Q: The target is ribosome maturation factor RimM from Alphaproteobacteria: MAGKVCVASLVKPHGLQGEVVMKIFTQEPEAVLALSPLSFDDPARGLLHVTAIKPAKEGFVARLKNIGNRNQAEALGKGLLFVERDSLPDLEEEDSYYHVDLIGLRVLDVDGKEIGEVIRVQNFGAGDLLEVRISERKQAPFVPFTRDAVPLVDLVEGYVQLGPDDLTGL

The starting minibinder is: SSEIIRELSEIALIILQAKENPGRWGFRWIAEIDKYYSEEMREPIRIMKRMSIEELEELYEYLERLRRQ

Here is the predicted structure of the unmutated complex.
């Protein structure tokens, strides 16, 4: 576990052409293409190279390099799939944010005026949203937690700053 | 049951590693992990997300001992 992070889970074979059903634990599921090769917990089980994915009801259907039929897919077995932590410098960057560290931050508008507070972080399937209490509104609007919508996050001074159009349509 | 313990152990691992390995703007962990698990996992997931890293490490180790029995 130390030195490795789990990014996906191989669930079962899919179809006859070597595809598998996968749970993908990254917010952007296409990340597993760039993160390949993936490994099982037991290194004797070899490496998997995910070459394509498509959405499915149970997660994703993944195509794997050099796995061309169902017998080969079945032979892989199910299990958690890992990458080396050190090979993924994006996972250790200082810009990363725990959801619990965002709750309670002051919310500043594009001009730097304090307009509210982050009260919750939620995800309804399309990425993280900040639920923001704004004193002038009865309902707390949702702001997408993206670099464009929230260009600044300052955990030391305790605020996030919204971009130009974050409250449009709220 | 053994399926419940398996799901709890897997969930604990994923939440723990997300706390230990925060992402960047271009790469973040999925927030709505509960879509991959049974309905009865919704409350455990909510609880685990609010646990400290140290508490969650202890829980994960305990769950793994149970799963391996």
């Amino acid at each position: 576990m130390a030195g490795k992070v789990c990014v996906a889970s191989l669930v079962k074979p899919h179809g006859l052409q070597g595809e598998v059903v996968m749970k993908i634990f990254t917010q952007e599921p296409e990340a597993v293409l760039a993160l390949s090769p993936l490994s099982f917990d037991d290194p004797a089980r070899g490496l998997l190279h995910v070459t394509a994915i498509k959405p499915a009801k149970e997660g994703f259907v993944a195509r794997l390099k050099n796995i061309g039929n169902r017998n080969q897919a079945e032979a892989l077995g199910k299990g958690l799939l890992f990458v080396e932590r050190d090979s993924l410098p994006d996972l250790e960057e200082e810009d990363s944010y725990y959801h619990v560290d965002l709750i309670g931050l002051r919310v500043l508008d594009v001009d730097g005026k304090e307009i509210g507070e982050v009260i919750r972080v939620q995800n309804f399937g399309a990425g993280d949203l900040l639920e923001v209490r704004i004193s002038e509104r009865k309902q707390a609007p949702f702001v997408p937690f993206t670099r464009d919508a929230v260009p600044l996050v300052d955990l030391v001074e305790g605020y996030v700053q919204l971009g130009p159009d974050d409250l449009t349509g709220l | 049951s053994s399926e419940i313990i398996r799901e709890l152990s897997e969930i604990a691992l994923i939440i723990l590693q997300a706390k230990e390995n925060p992402g960047r703007w271009g790469f973040r962990w999925i927030a709505e992990i509960d879509k991959y698990y049974s309905e009865e996992m919704r409350e455990p997931i909510r609880i685990m997300k609010r646990m400290s890293i140290e508490e969650l490490e202890e829980l994960y180790e305990y769950l793994e001992r149970l799963r391996r029995q």

A: All structures and binding outcomes here are computational predictions, not experimental measurements.

Q: The binder's loop residue R28 forms a salt bridge with target D128 and a backbone hydrogen bond with Q27. Is predicted binding gained or reduced with R28S?

A: Reduced. Serine still touches target Q27, but both bonds disappear, the binder shifts, and its I30 and A31 lose their backbone hydrogen bonds. Arginine probably helps position this stretch.

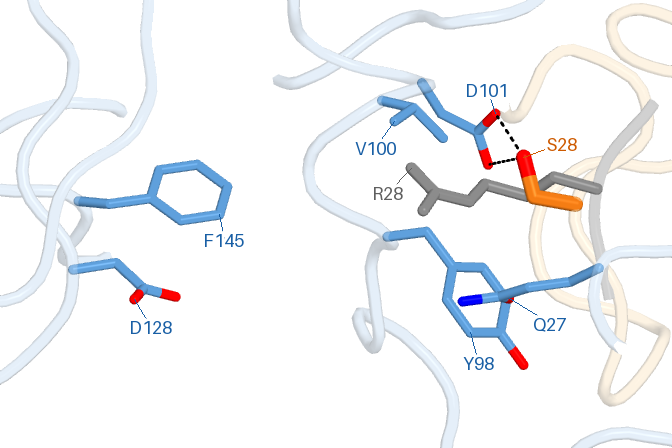
R28S, with the old side chain gray, the new one orange, and target residues including Q27 and D128 blue. The close-ups each come from a single predicted structure, whose polar contacts are dashed; the text follows the consensus of the predictions, so the two can differ.

Q: In the binder, first-helix K19 contacts target Y98, loop W25 lies against target Y97, F145, T146 and R147, and F27 meets target T26 and A31. Give me a call on K19R/W25Y/F27W: keep, cut, or indifferent?

A: Cut; modelled binding worsens. In the shifted complex, Y25 only grazes target Y98, while R19 and W27 find no steady partners. Even conservative replacements may spoil the fit.

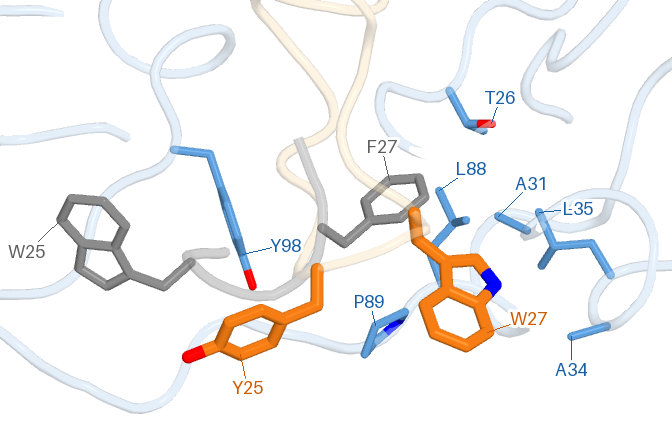
W25Y and F27W, with target T26, A31 and Y98.

Q: What's the effect of W25V alone, at that same aromatic patch?

A: Negative, as predicted, with no reliable placement of the binder. Valine may be too short to reach target Y97 and its neighbors.

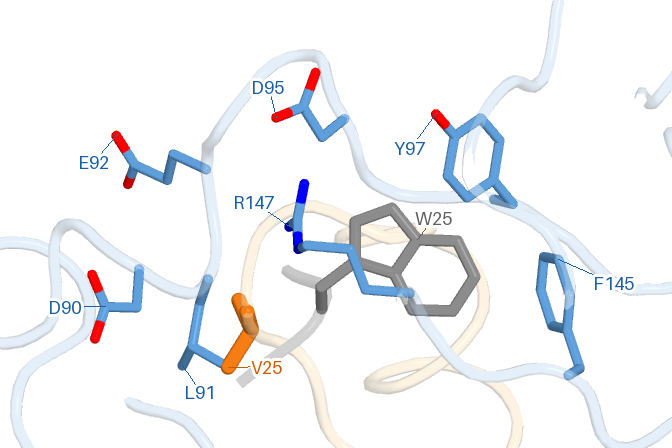
W25V overlaid on the earlier pose, with target Y97, F145 and R147.

Q: Binder E20 grazes target R85 and Y98, binder R24 rests against target D90, and binder Y37 brushes target K23 and F25. True or false: E20H/R24K/Y37F would cost some binding.

A: True, and the predicted loss is large. No dependable bound structure emerges, and those modest contacts don't explain why.

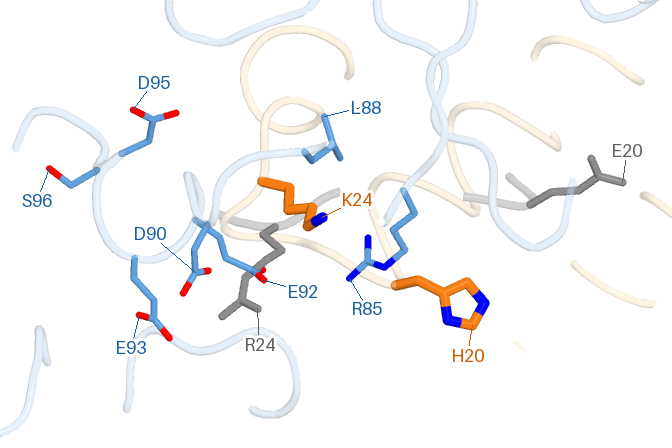
R24K and E20H, with target R85 and D90.

Q: The binder's loop residue Y36 sits against target K23, I24 and F25, hydrogen bonding to the I24 backbone. Does Y36T compromise recognition?

A: Yes, predicted recognition suffers, and the placement becomes uncertain. Threonine keeps a hydroxyl but probably lacks the ring's reach and packing surface.

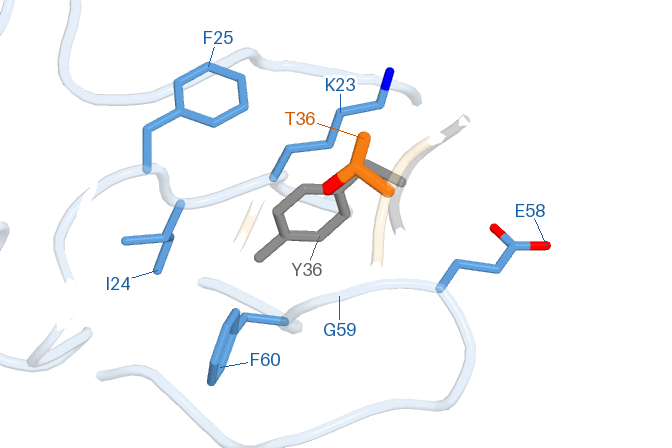
Y36T overlaid on the earlier pose, with target K23, I24 and F25.

Q: E20R/Y36F/Y60R revisits two of those positions and adds the binder's third-helix Y60, which touches target M1. Is binding gained or reduced?

A: Reduced in the prediction, without a trustworthy arrangement. Phenylalanine cannot make tyrosine's hydrogen bond, which may matter, but either arginine could also be responsible.

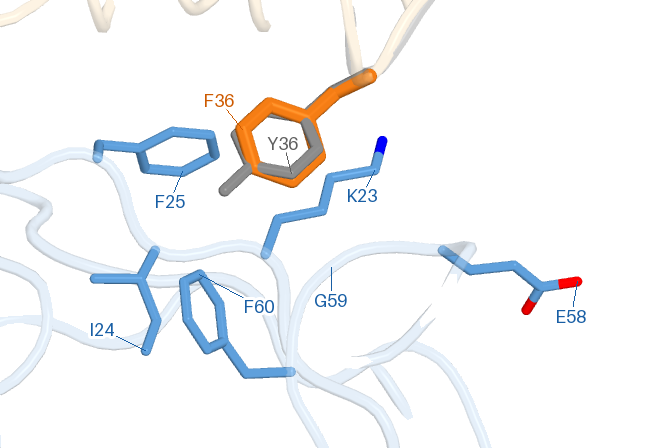
Y36F overlaid on the earlier pose, with target I24 and F25.

Q: On the binder's first helix, E10 forms a salt bridge with target K23 and touches L80. Keep, cut, or indifferent on E10Y?

A: Cut; computed binding is far worse, and the binder has no clear placement. Losing the charge pair is a likely cause, though bulk could contribute.

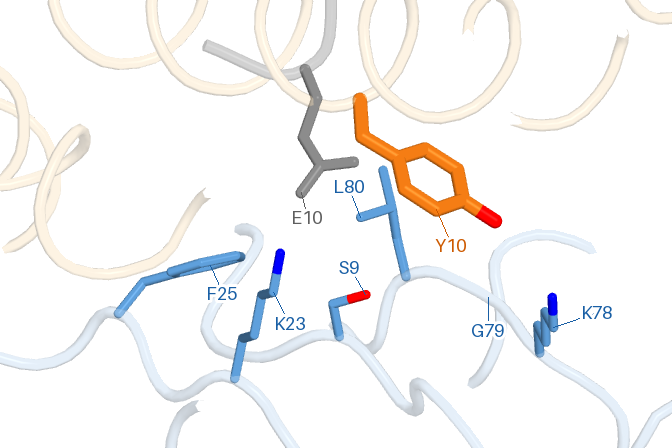
E10Y, with target K23 and L80.

Q: And the effect of E10L, replacing that same glutamate with something smaller than tyrosine?

A: Strongly negative for predicted binding, again with uncertain geometry. Two different neutral replacements suggest that the charge facing target K23 matters more than hydrophobic packing.

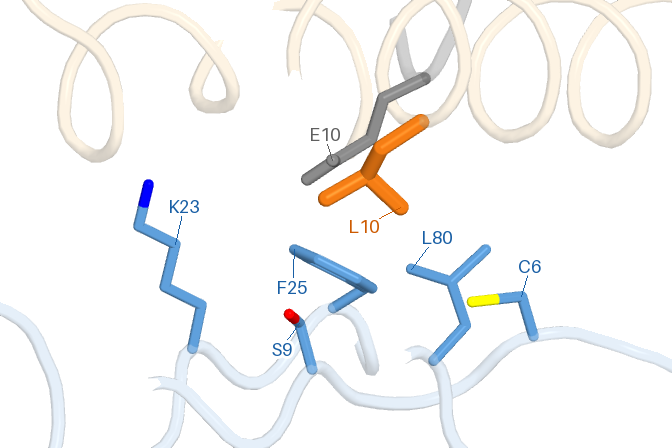
E10L, with target K23, F25 and L80.

Q: In the binder's loop, N21 hydrogen bonds to target R85, W25 covers the target's Y97 patch, and I30 pairs backbones with target F25. True or false: N21F/W25R/I30K would cost binding.

A: False; it gains predicted binding and becomes the working design. F21 lies against target R85, R25 only skims target S96 and Y97, and K30 preserves the contacts of I30. The binder shifts, bringing its E10 against target F25 and its Y36 against target G59. An aromatic ring can pair well with arginine, but no single mutation can be credited.

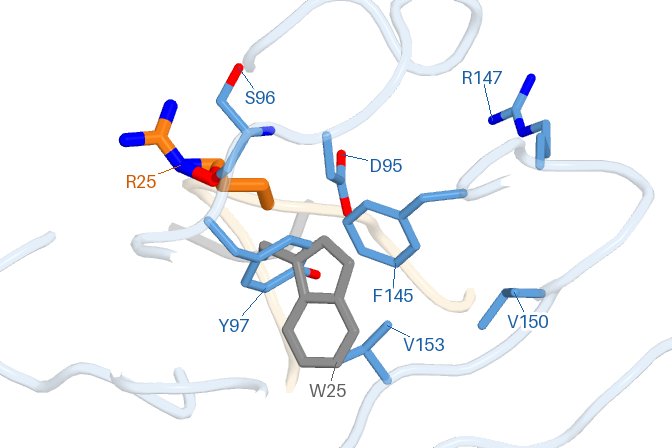
W25R, with target S96, Y97 and F145.

Q: Binder L13 now touches target M1 and F82, while binder K30 and Y36 hold the region around target F25. Does L13F/K30V/Y36W compromise recognition?

A: Yes, severely, according to the prediction, which gives no reliable complex. Larger rings might crowd the interface, or valine might disturb the backbone pairing.

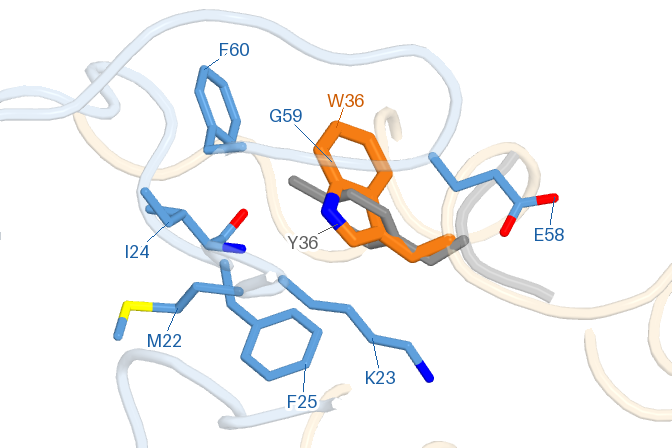
Y36W overlaid on the earlier pose, with target I24, F25 and G59.

Q: The binder's first-helix R6 sits near a like charge, target K78. Is binding gained or reduced with R6E/L13W/R25Y, which also replaces that leucine and the lightly touching R25?

A: Greatly reduced, as modelled, with the placement unresolved. Any benefit from reversing the charge seems outweighed. Both variants with an aromatic at binder position 13 fare badly, though neither isolates it.

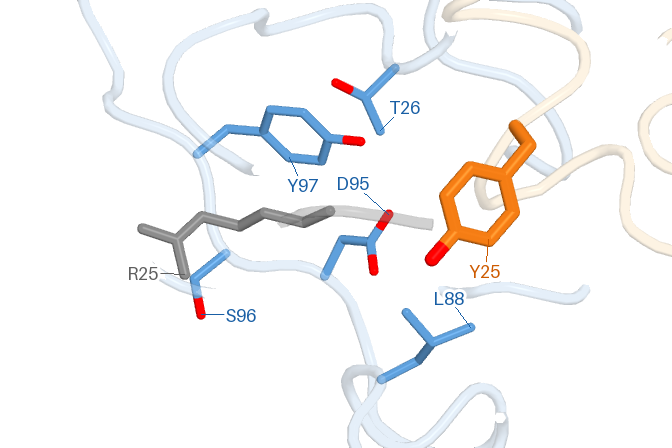
R25Y overlaid on the earlier pose, with target S96 and Y97.

Q: Binder F21 leans on target R85, while binder L16 and G23 now have no steady contacts. What's your call on L16V/F21D/G23V?

A: Cut; expected binding worsens sharply. Yet in the shifted complex D21 forms a salt bridge with target R85 and V23 meets target Y97, with V16 unengaged. These contacts don't explain the loss; perhaps the loop needs glycine's flexibility.

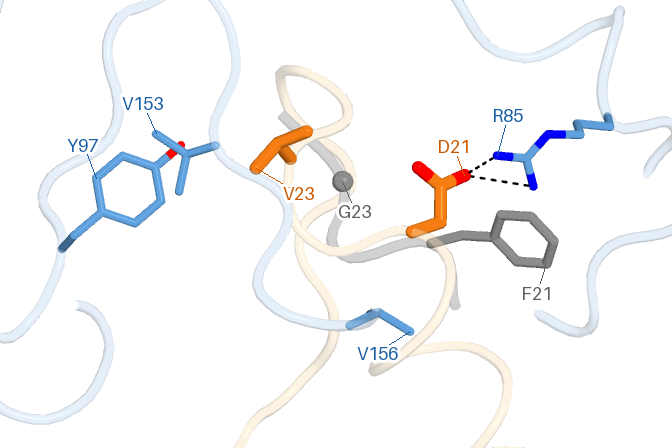
F21D and G23V, with target R85 and Y97.

Q: L16I/G23L/K30L changes the same two unengaged positions, plus the binder lysine paired with target F25. Its effect?

A: Negative, by prediction. L23 pairs backbones with target Y97 and nestles among H99, V121, D128 and F145, while binder I16 stays unengaged. But the binder moves, its L30 loses the backbone bond to target F25, and its F21 leaves target R85. The new contacts may come at the expense of better ones.

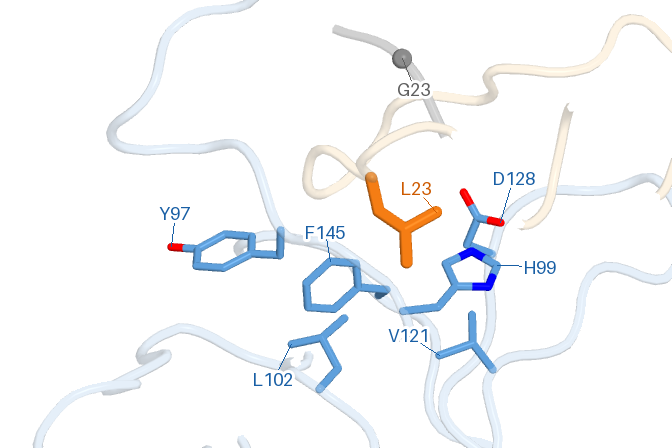
G23L, with target Y97, H99, V121 and F145.

Q: In the working design, R28 rests against target Q27 and pairs with its backbone. True or false: R28V would cost binding.

A: True, some predicted binding is lost. Valine retains both interactions, so they offer no explanation. Taken with R28S, this suggests that arginine's length or charge is useful.

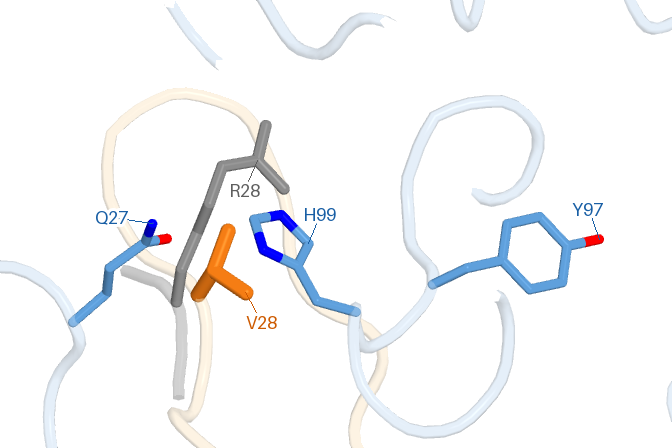
R28V, with target Q27, Y97 and H99.

Q: The binder's loop residue F27 fits against target T26, L88 and P89. Does F27P compromise recognition?

A: Yes, modelled recognition is badly compromised. Proline merely brushes target L91, and binder E10 slips off target F25 as the complex shifts. Losing the broad ring and restricting the backbone could both contribute.

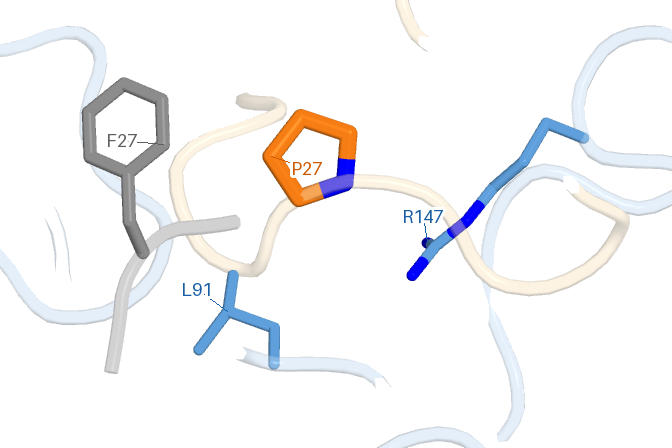
F27P, with target L91 and R147.

Q: E20, at the end of the binder's first helix, now has no steady target contact. Is binding gained or reduced with E20Q?

A: Gained in the prediction, so the mutation joins the working design. Q20 has no steady partner either, but the binder repositions: its K19 forms a salt bridge with target D154 and touches V156, its P22 meets target Y97, and its L13 leaves target F82. Removing a negative charge may ease the approach to an acidic part of the target.

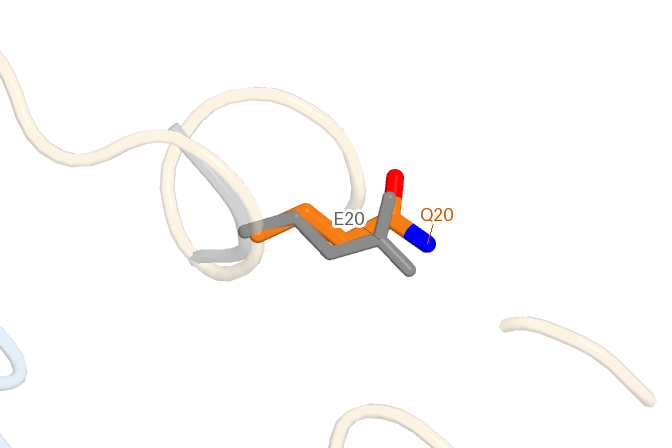
E20Q, with no target residue close enough to be drawn.

Q: Which design comes out best overall?

A: The one carrying E20Q/N21F/W25R/I30K, predicted to bind far better than the start: SSEIIRELSEIALIILQAKQFPGRRGFRWKAEIDKYYSEEMREPIRIMKRMSIEELEELYEYLERLRRQ

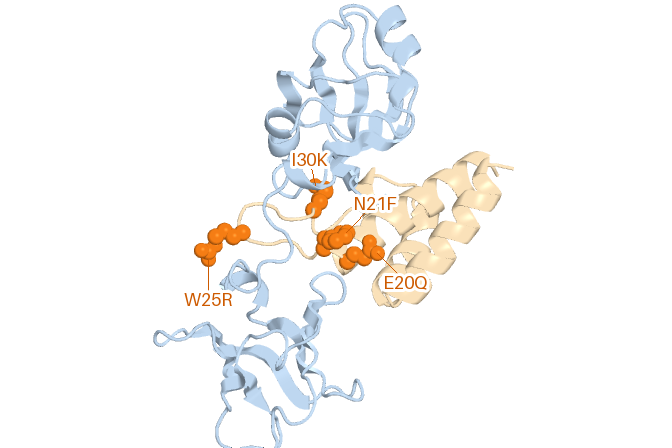
The final complex, with the target pale blue, the binder pale orange, and side chains that differ from the start as orange spheres.

Q: What does this target want from a binder?

A: The predictions favor glutamate at binder position 10 facing target K23, tyrosine at 36 reaching the backbone of target I24, and phenylalanine at 27 against target T26, L88, P89 and L91. They also favor arginine at 28, which in the final design bridges to target D101. Backbone hydrogen bonds from binder 28, 30 and 31 hold the loop along target F25 and Q27.

Neutral glutamine is preferred to glutamate at binder position 20, while F21, R25 and K30 are supported only as a set. Binder R24 ends up hydrogen bonding along target L91 to E93, though its contribution is never isolated.

The predictions argue against neutralizing binder position 10, shortening 28 or 36, and placing valine at 25 or proline at 27. Less certainly, they discourage aromatics at 13 and replacing G23. They also favor preserving the loop's overall fit, since a new salt bridge or extra packing can accompany weaker computed binding.